Reading a minibinder's interface with homoserine dehydrogenase

The target is the NAD-binding domain protein of homoserine dehydrogenase from Betaproteobacteria: MMKPVNIGILGLGTVGRGTAEVLRANAAEISRRLGRAVNVFMVSTRDEAKARAACPPETLITTDPFEVVRHPEVDIVVEVFGGTEAAKELVLEAIRHGKHVVTANKKLLAEYGSEVFALAEEKT

The starting design is an 80-residue minibinder: ESYRERAERNRARFREILERLQAGEEVPEEGVLIAAGIFYATVADDVDDLSEEEIDERLIELLEEGIELAVEGILAAEAQ

Folding the sequences together gives this model.
Amino acid sequence: MMKPVNIGILGLGTVGRGTAEVLRANAAEISRRLGRAVNVFMVSTRDEAKARAACPPETLITTDPFEVVRHPEVDIVVEVFGGTEAAKELVLEAIRHGKHVVTANKKLLAEYGSEVFALAEEKT
Amino acid sequence: ESYRERAERNRARFREILERLQAGEEVPEEGVLIAAGIFYATVADDVDDLSEEEIDERLIELLEEGIELAVEGILAAEAQ
Repeated sequence: MMKPVNIGILGLGTVGRGTAEVLRANAAEISRRLGRAVNVFMVSTRDEAKARAACPPETLITTDPFEVVRHPEVDIVVEVFGGTEAAKELVLEAIRHGKHVVTANKKLLAEYGSEVFALAEEKT
Repeated sequence: ESYRERAERNRARFREILERLQAGEEVPEEGVLIAAGIFYATVADDVDDLSEEEIDERLIELLEEGIELAVEGILAAEAQ
């Protein structure tokens, strides 16, 4: 059995939950198209009880987003945390740990994108 | 188009968009892939006409597309 690509999601608001749902709903199609399974492995949230109710039992839940970006089993970090300074710290830490980062945080990229991109290029 | 060609084009577009944002210019709203060197550029939509739910749906689409590109990047690196 081929090892899945493990996703860690930072934030489980509407966009974070929706992203997890789409990945799970499309899991078979994604696996067939790409040749590798994708797994929502871990999520960080401020509301652990709500996340437990929304996630299957095998999904790890934490209230510390740094646990996600440092986790040895996480391959891709999805940043839906928001803001600028805190999100930047998480993104840089993820890159330092060799993670791929996916984000649509326009404000973060406008203010700190050069720094983030330079570190990402260094760690390829 | 191969993964490498898409990744290189997307990095070039990301750098261009970043320079415009830093200069204070208006740019299209786009999904951005950072660590894989993949920038998934989309045509900016006028969000004034979109409901909050429609904006969320657009972000979910961009994130899902970015995740799949990141997976392709991981697979390409494994093949080397």

The site spans the target's helices and strands. The binder's second helix runs from target T14 and V15, across a hydrophobic patch that includes L23, V78 and V102, to target R33 and R36. In the first helix, binder F14 rests on target L109 and F117.

All structures and binding effects here are computed, not measured, and may be mistaken. Substitutions are always in the binder, and each mutant is built on and compared with the baseline, the best design so far.

1. Q: How does L18I+L63I+V71I fare? A: It is predicted to be tolerated, and the starting design remains the baseline. Binder I63 keeps target V102 and trades T103 for A104, while binder I71 adds target V38 to V5 and L34. Position 18 has no steady contact either way. The hydrophobic surface seems to accept modest changes in aliphatic shape.

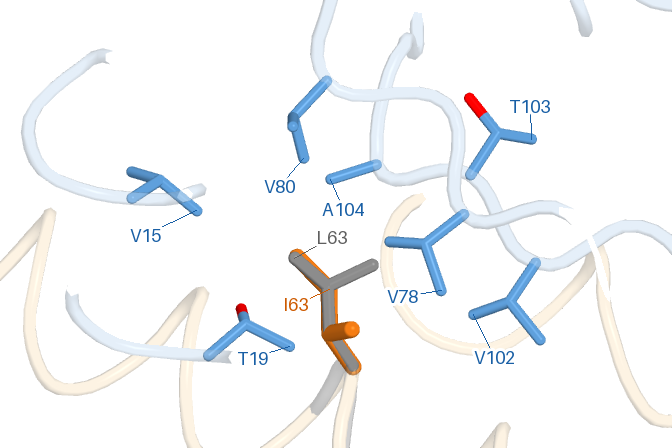
L63I is shown near target V102, T103 and A104, with the old side chain gray, the new one orange and target residues blue. Here and below, any dashes link polar atoms that lie close in one sampled model; the discussion ignores those that don't recur across predictions.

2. Q: What does R11S+V27I+I34V do? A: It scores level with the baseline and is set aside. Binder positions 11 and 27 make no lasting contact before or after. Strand residue 34 only grazes the target, near V101 in both forms, so there is probably little to lose.

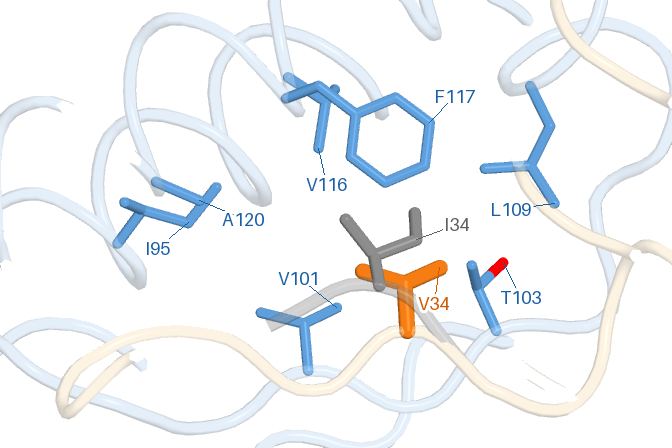
I34V is shown with target I95, V101, T103 and V116.

3. Q: What follows from L21Q+A36F+L75W? A: A large predicted loss rules it out. In a binder loop, F36 reaches target T103, L109, V116 and F117, where alanine had no steady contact. Binder W75 barely meets target R36, against which leucine packed, and position 21 stays free. Either bulky ring could disturb the fit, but the contacts do not settle the cause.

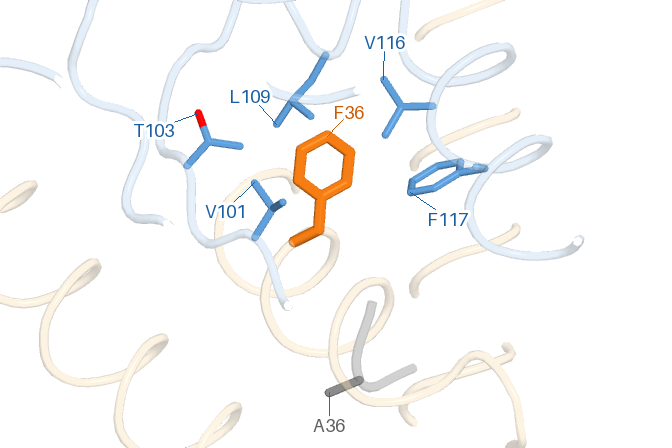
A36F is shown near target L109, V116 and F117, with the old binder laid onto the new pose.

4. Q: How does F14M+L21F+P28Y compare? A: Predicted binding is about unchanged, so the baseline stays. Binder M14 covers target L109 and F117 as phenylalanine did, suggesting that a flexible hydrophobic chain can replace the ring. Binder Y28 gains target H100 and E30 gains target T124, with no net benefit. Binder F21 finds no steady partner.

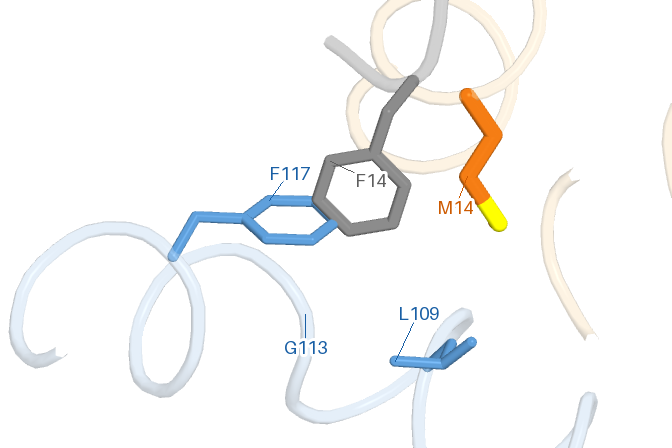
F14M is shown with target L109, G113 and F117.

5. Q: What is the effect of L33D+I67H+V71T? A: It is predicted to be severely damaging and is dropped. No reliable pose emerges. In the baseline, binder I67 sits against target L23, V78 and V102, binder V71 against target V5 and L34, and binder L33 just brushes target V101. All three become more polar, and the cost of burying such groups is a plausible explanation.

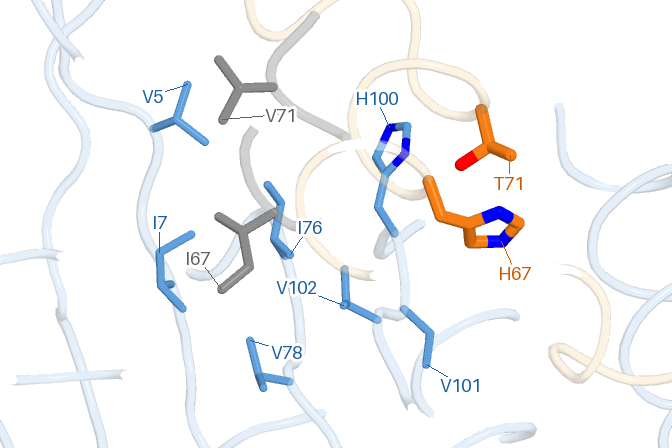
I67H and V71T are shown near target V5, I7, V78 and V102, with the mutant laid onto the earlier design's pose.

6. Q: Where does R11Q+I60V+E68L rank? A: It scores alongside the baseline, which is kept. Binder V60 retains target V15, G18 and V22, and Q11 grazes target K106. Binder L68 leans on target I30, giving up the salt bridge to target R33 and contact with L34. Binder E72 takes over that bridge, which may compensate.

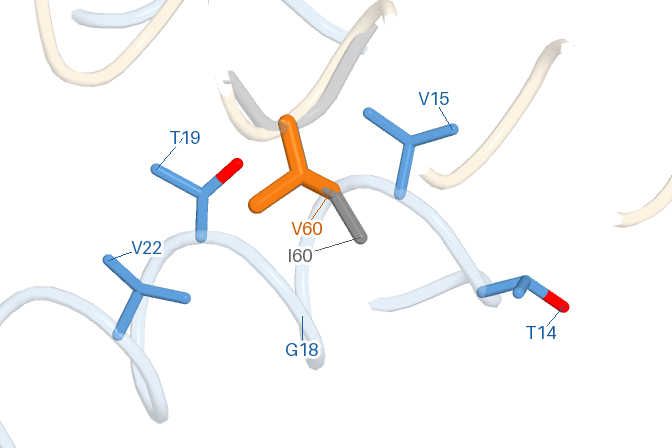
I60V is shown with target V15, G18 and V22.

7. Q: What comes of R11Q+L21I+E72W? A: It is computed to be neutral and is not adopted. Binder positions 11 and 21 hold no steady contact, and W72 lies on target L34 just as glutamate did, so the larger ring finds no additional partner. Binder E64 picks up a salt bridge to target R33.

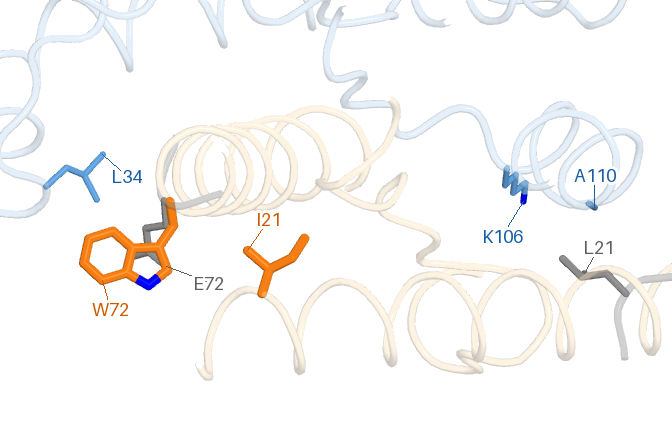
E72W and L21I are shown with target L34, K106 and A110.

8. Q: How does F14I+E64Y+E68K perform? A: It is predicted to be tolerated, without displacing the baseline. Binder I14 keeps target L109 and F117. Binder Y64 extends from target V22 to L23, N26 and I30, while K68 loses the bridge to target R33 and mostly leaves L34. Added packing may offset the lost charge pair.

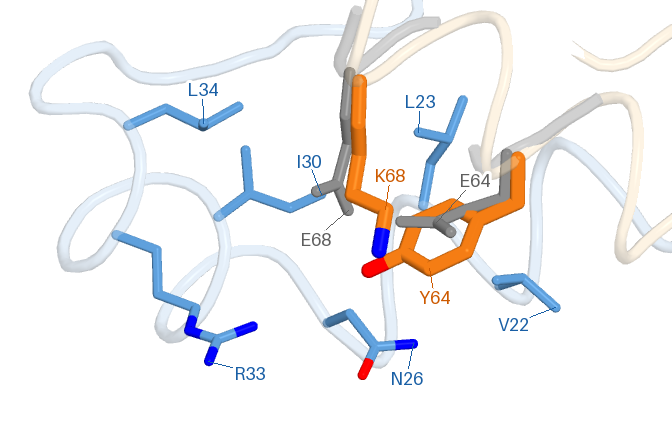
E64Y and E68K are shown with target V22, L23, I30 and R33.

9. Q: What happens with Q22Y+D56F+L75Y? A: It scores far below the baseline and is discarded, with no dependable pose to inspect. Aromatic rings replace binder D56, which lay against target T14 and V15, L75, which lay against target R36, and the uninvolved Q22. This is another loss involving a ring at 75, though that position is not isolated.

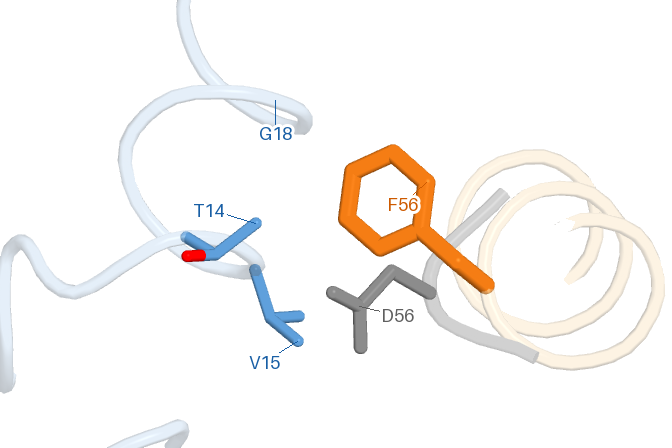
D56F is shown with target T14, V15 and G18.

10. Q: What does R15V+I34Y+E68F bring? A: There is no clear predicted change, and the baseline stands. The pose shifts: binder Y34, where isoleucine made only glancing contacts, forms a backbone hydrogen bond with target A104 and packs against K106 and L109. Binder V15 gains target F117, and F68 lies on target I30 and R33 without a salt bridge. Binder I67 loses target V102, so gains and losses may cancel.

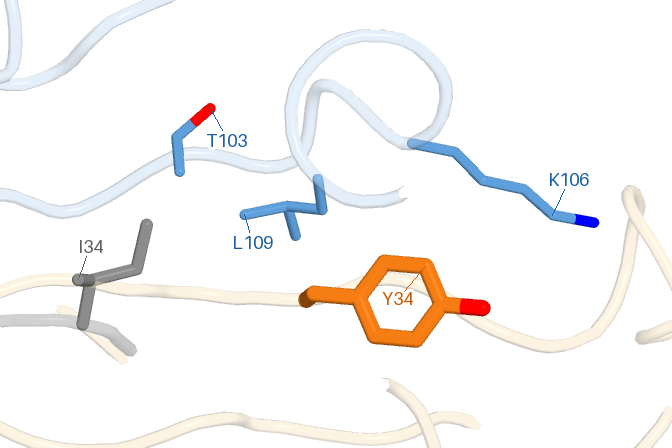
I34Y is shown near target T103, K106 and L109, with the old binder laid onto the new pose.

11. Q: How does R15K+P28V+D56S score? A: It comes out about even with the baseline and is left behind. Binder positions 15 and 28 have no steady partners in either form. Binder S56 only skims target T14 and V15, suggesting that aspartate's contact there is dispensable.

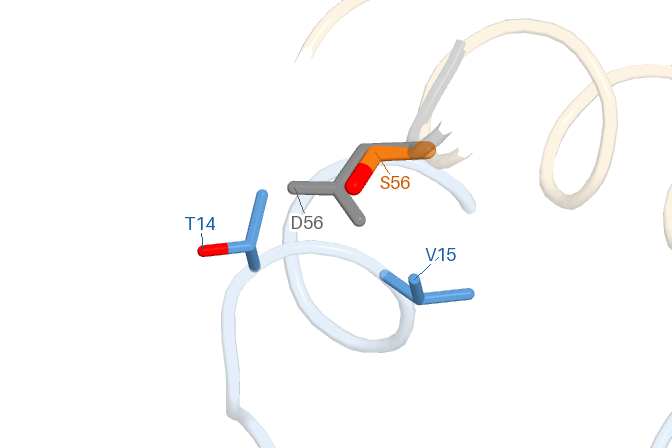
D56S is shown with target T14 and V15.

12. Q: What results from Y40F+D56E+L75Q? A: It gives a predicted gain and becomes the baseline. On the binder's second strand, F40 packs against target A104, K106 and L109, where tyrosine had no steady contact. Losing the hydroxyl may make the ring easier to bury. Binder E56 keeps target T14 and V15, and Q75 exchanges packing on target R36 for a hydrogen bond to the backbone of target L34. The credit cannot be divided among them.

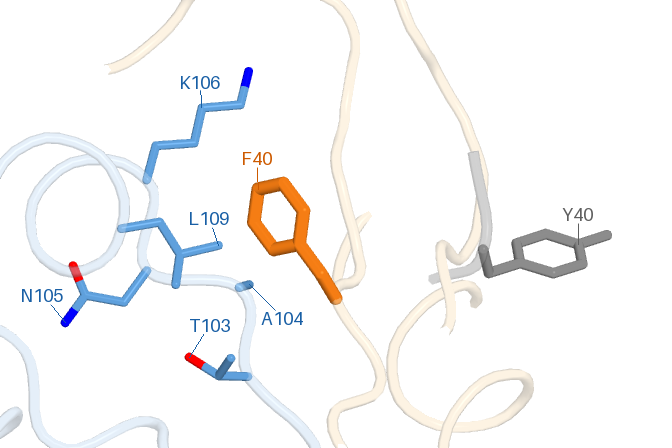
Y40F is shown near target A104, K106 and L109, with the old binder laid onto the new pose.

13. Q: How does A36R+F39Y+Q75N fare? A: It is predicted to boost binding, and all three substitutions carry forward. Binder Y39 keeps its packing and its backbone pairing with target V101 and T103, and its hydroxyl allows a new hydrogen bond to target H100. Binder R36 retains target A120 and E121, adding T124 and a salt bridge to E121. Binder N75 bonds to target R36 as well as the L34 backbone. Any of these polar links could help.

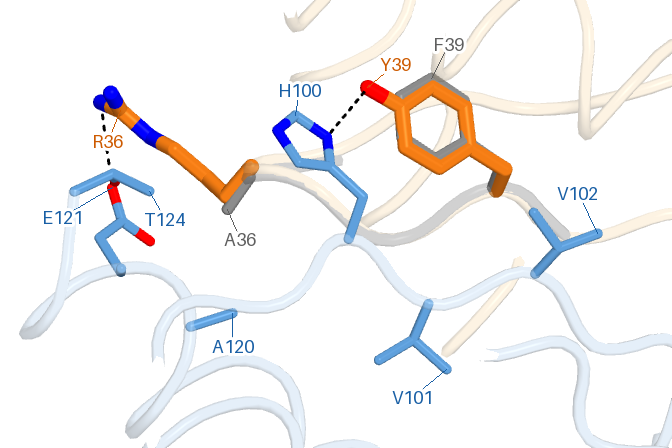
F39Y and A36R are shown with target H100, V102, A120 and E121.

14. Q: What is the effect of L59V+L63A+V71M? A: It is computed to be unfavorable and is not kept. Binder A63 loses leucine's packing on target T103, and neighboring I67 loses target V102. Binder V59 settles on target V15, and M71 adds target I30 and V38. Thinner packing mid-helix or crowding by methionine may outweigh those additions.

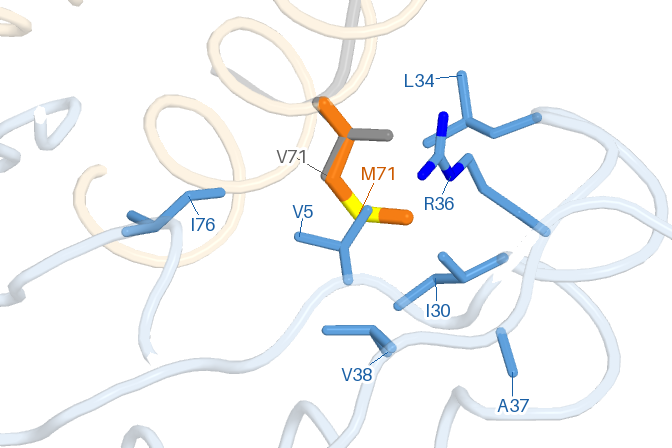
V71M is shown with target V5, I30, L34 and V38.

15. Q: How does L63Y+E68D+I74N compare? A: It is predicted to diminish binding sharply, leaving the baseline in place. The model finds no trustworthy pose. Binder I74 had covered target V5, I76 and H100, a largely nonpolar surface that asparagine would suit poorly. Tyrosine may also crowd binder position 63, beside target T103, and the shorter D68 may not reach target R33.

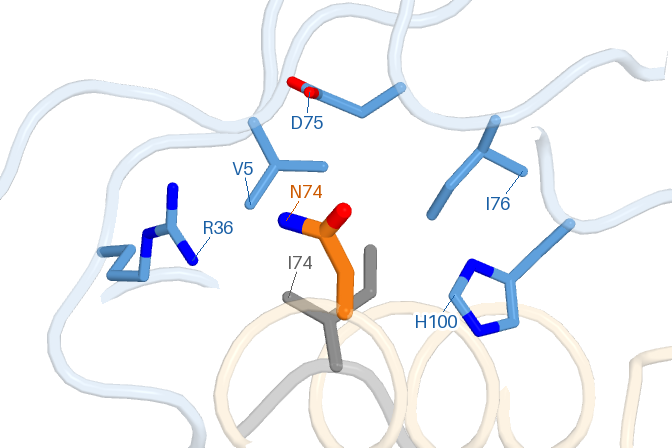
I74N is shown with target V5, I76 and H100.

16. Q: What does R36A+A44P+N75Q do? A: It scores above the baseline and replaces it. Binder A36 keeps target A120 and E121 but loses T124 and the salt bridge. Binder Q75 keeps only the bond to the target L34 backbone. Both are reversions, so those extra links appear unnecessary. Binder P44 just reaches target K106 and might stiffen its loop, but the contacts do not explain the gain.

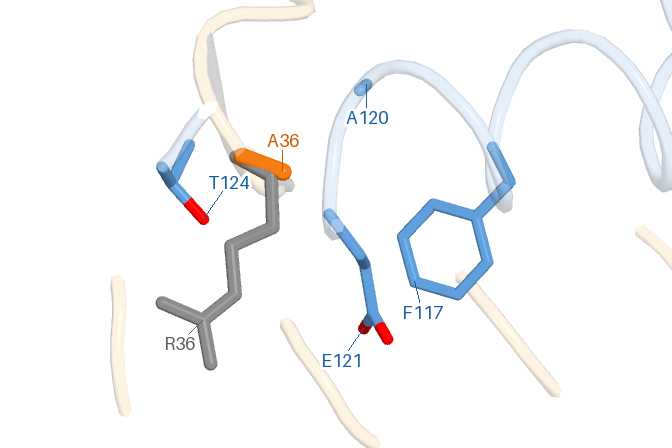
R36A is shown with target A120, E121 and T124.

17. Q: Where does N10S+I17V+A76E rank? A: It is predicted to be advantageous and becomes the new baseline. None of these helical positions holds a steady target contact before or after. Elsewhere, binder I67 gains target I7 and binder E68 gains target I30, so any benefit is probably indirect, perhaps through how the helices sit.

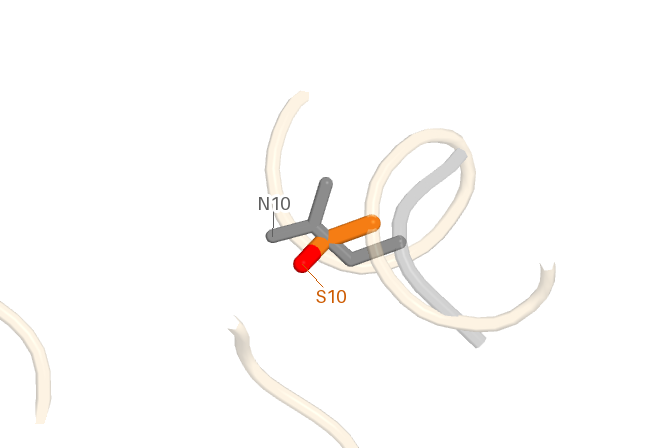
N10S is shown, with no target residue close enough to draw.

18. Q: What follows from F40Y+I60R+I74E? A: It scores far lower and is rejected. Binder Y40 keeps target L109 but loses A104 and K106. Binder R60 gives up isoleucine's hold on target V15, G18 and V22. Binder E74 loses target I76 and H100 and lies near the like-charged target D75. Binder L18 and V43 lose contacts too. Added polarity at three packing positions is the likely cause.

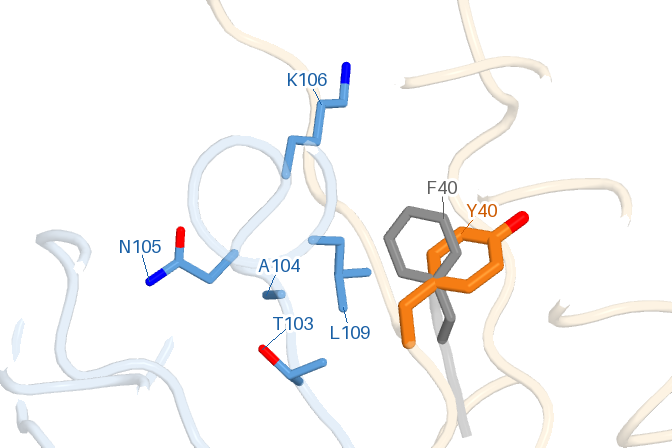
F40Y is shown with target A104, K106 and L109.

19. Q: What comes of A41S+E68L+E78Q? A: The predicted loss is large, and the baseline holds. Binder S41 loses alanine's backbone hydrogen bond with target T103, and binder V43 loses its backbone bond to target K106. Binder L68 still packs but cannot bridge to target R33, and Q78 reduces the salt bridge with target R36 to a hydrogen bond. E68L was tolerated in an earlier combination, so weakened strand pairing or the loss of both bridges may matter more.

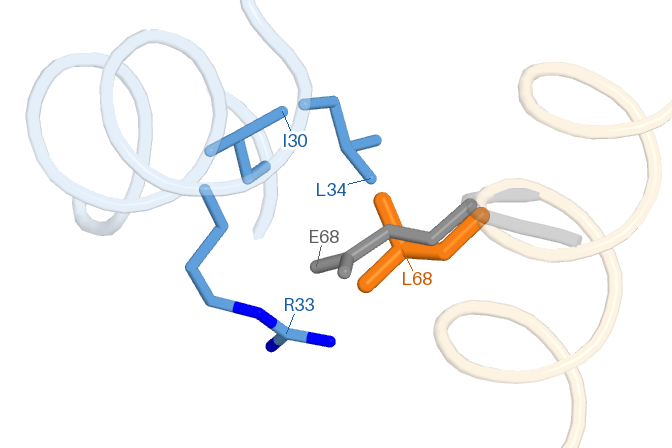
E68L is shown with target I30, R33 and L34.

The best design is mutant 17, which carries N10S+I17V+F39Y+Y40F+A44P+D56E+L75Q+A76E and scores far above the start, with a confidently predicted interface: ESYRERAERSRARFREVLERLQAGEEVPEEGVLIAAGIYFATVPDDVDDLSEEEIEERLIELLEEGIELAVEGIQEAEAQ

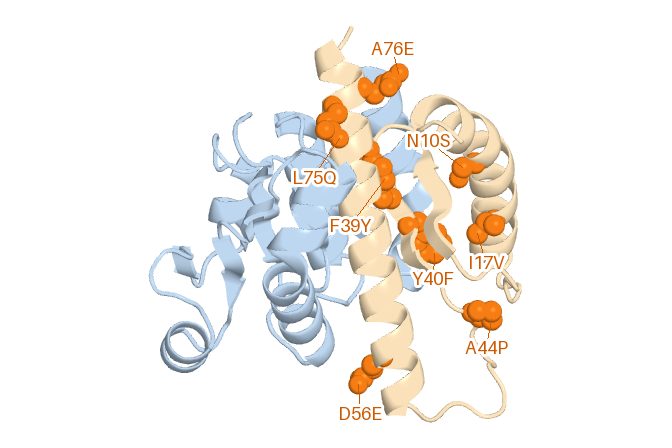
The final complex is shown with the target pale blue, the binder pale orange and side chains that differ from the start as orange spheres.

What does this target want from a binder? The predictions favor an aliphatic face on the second helix: binder I60 on target V15 and V22, I67 on target I7, L23, V78 and V102, V71 on target V5 and L34, and I74 on target I76 and H100. They also favor a strand, binder residues 37 to 41, paired with target V101 and T103, with Y39 bonding to target H100 and F40 packing on target L109. Binder position 14 accepts several hydrophobic side chains against target L109 and F117.

Around this core, the best model pairs binder E68 and E78 with target R33 and R36, binder R11 and R15 with target E121, and binder D45 with target K106. Binder Q75 bonds to the target L34 backbone. Of these, positions 11, 15 and 68 tolerated replacement in the starting design.

The predictions argue against polar or charged residues at binder positions 60, 67, 71 and 74, aromatic rings at 75, large size changes at 63, and disturbing the strand at 41. Every mutant combines substitutions, so these preferences are inferences, not isolated effects.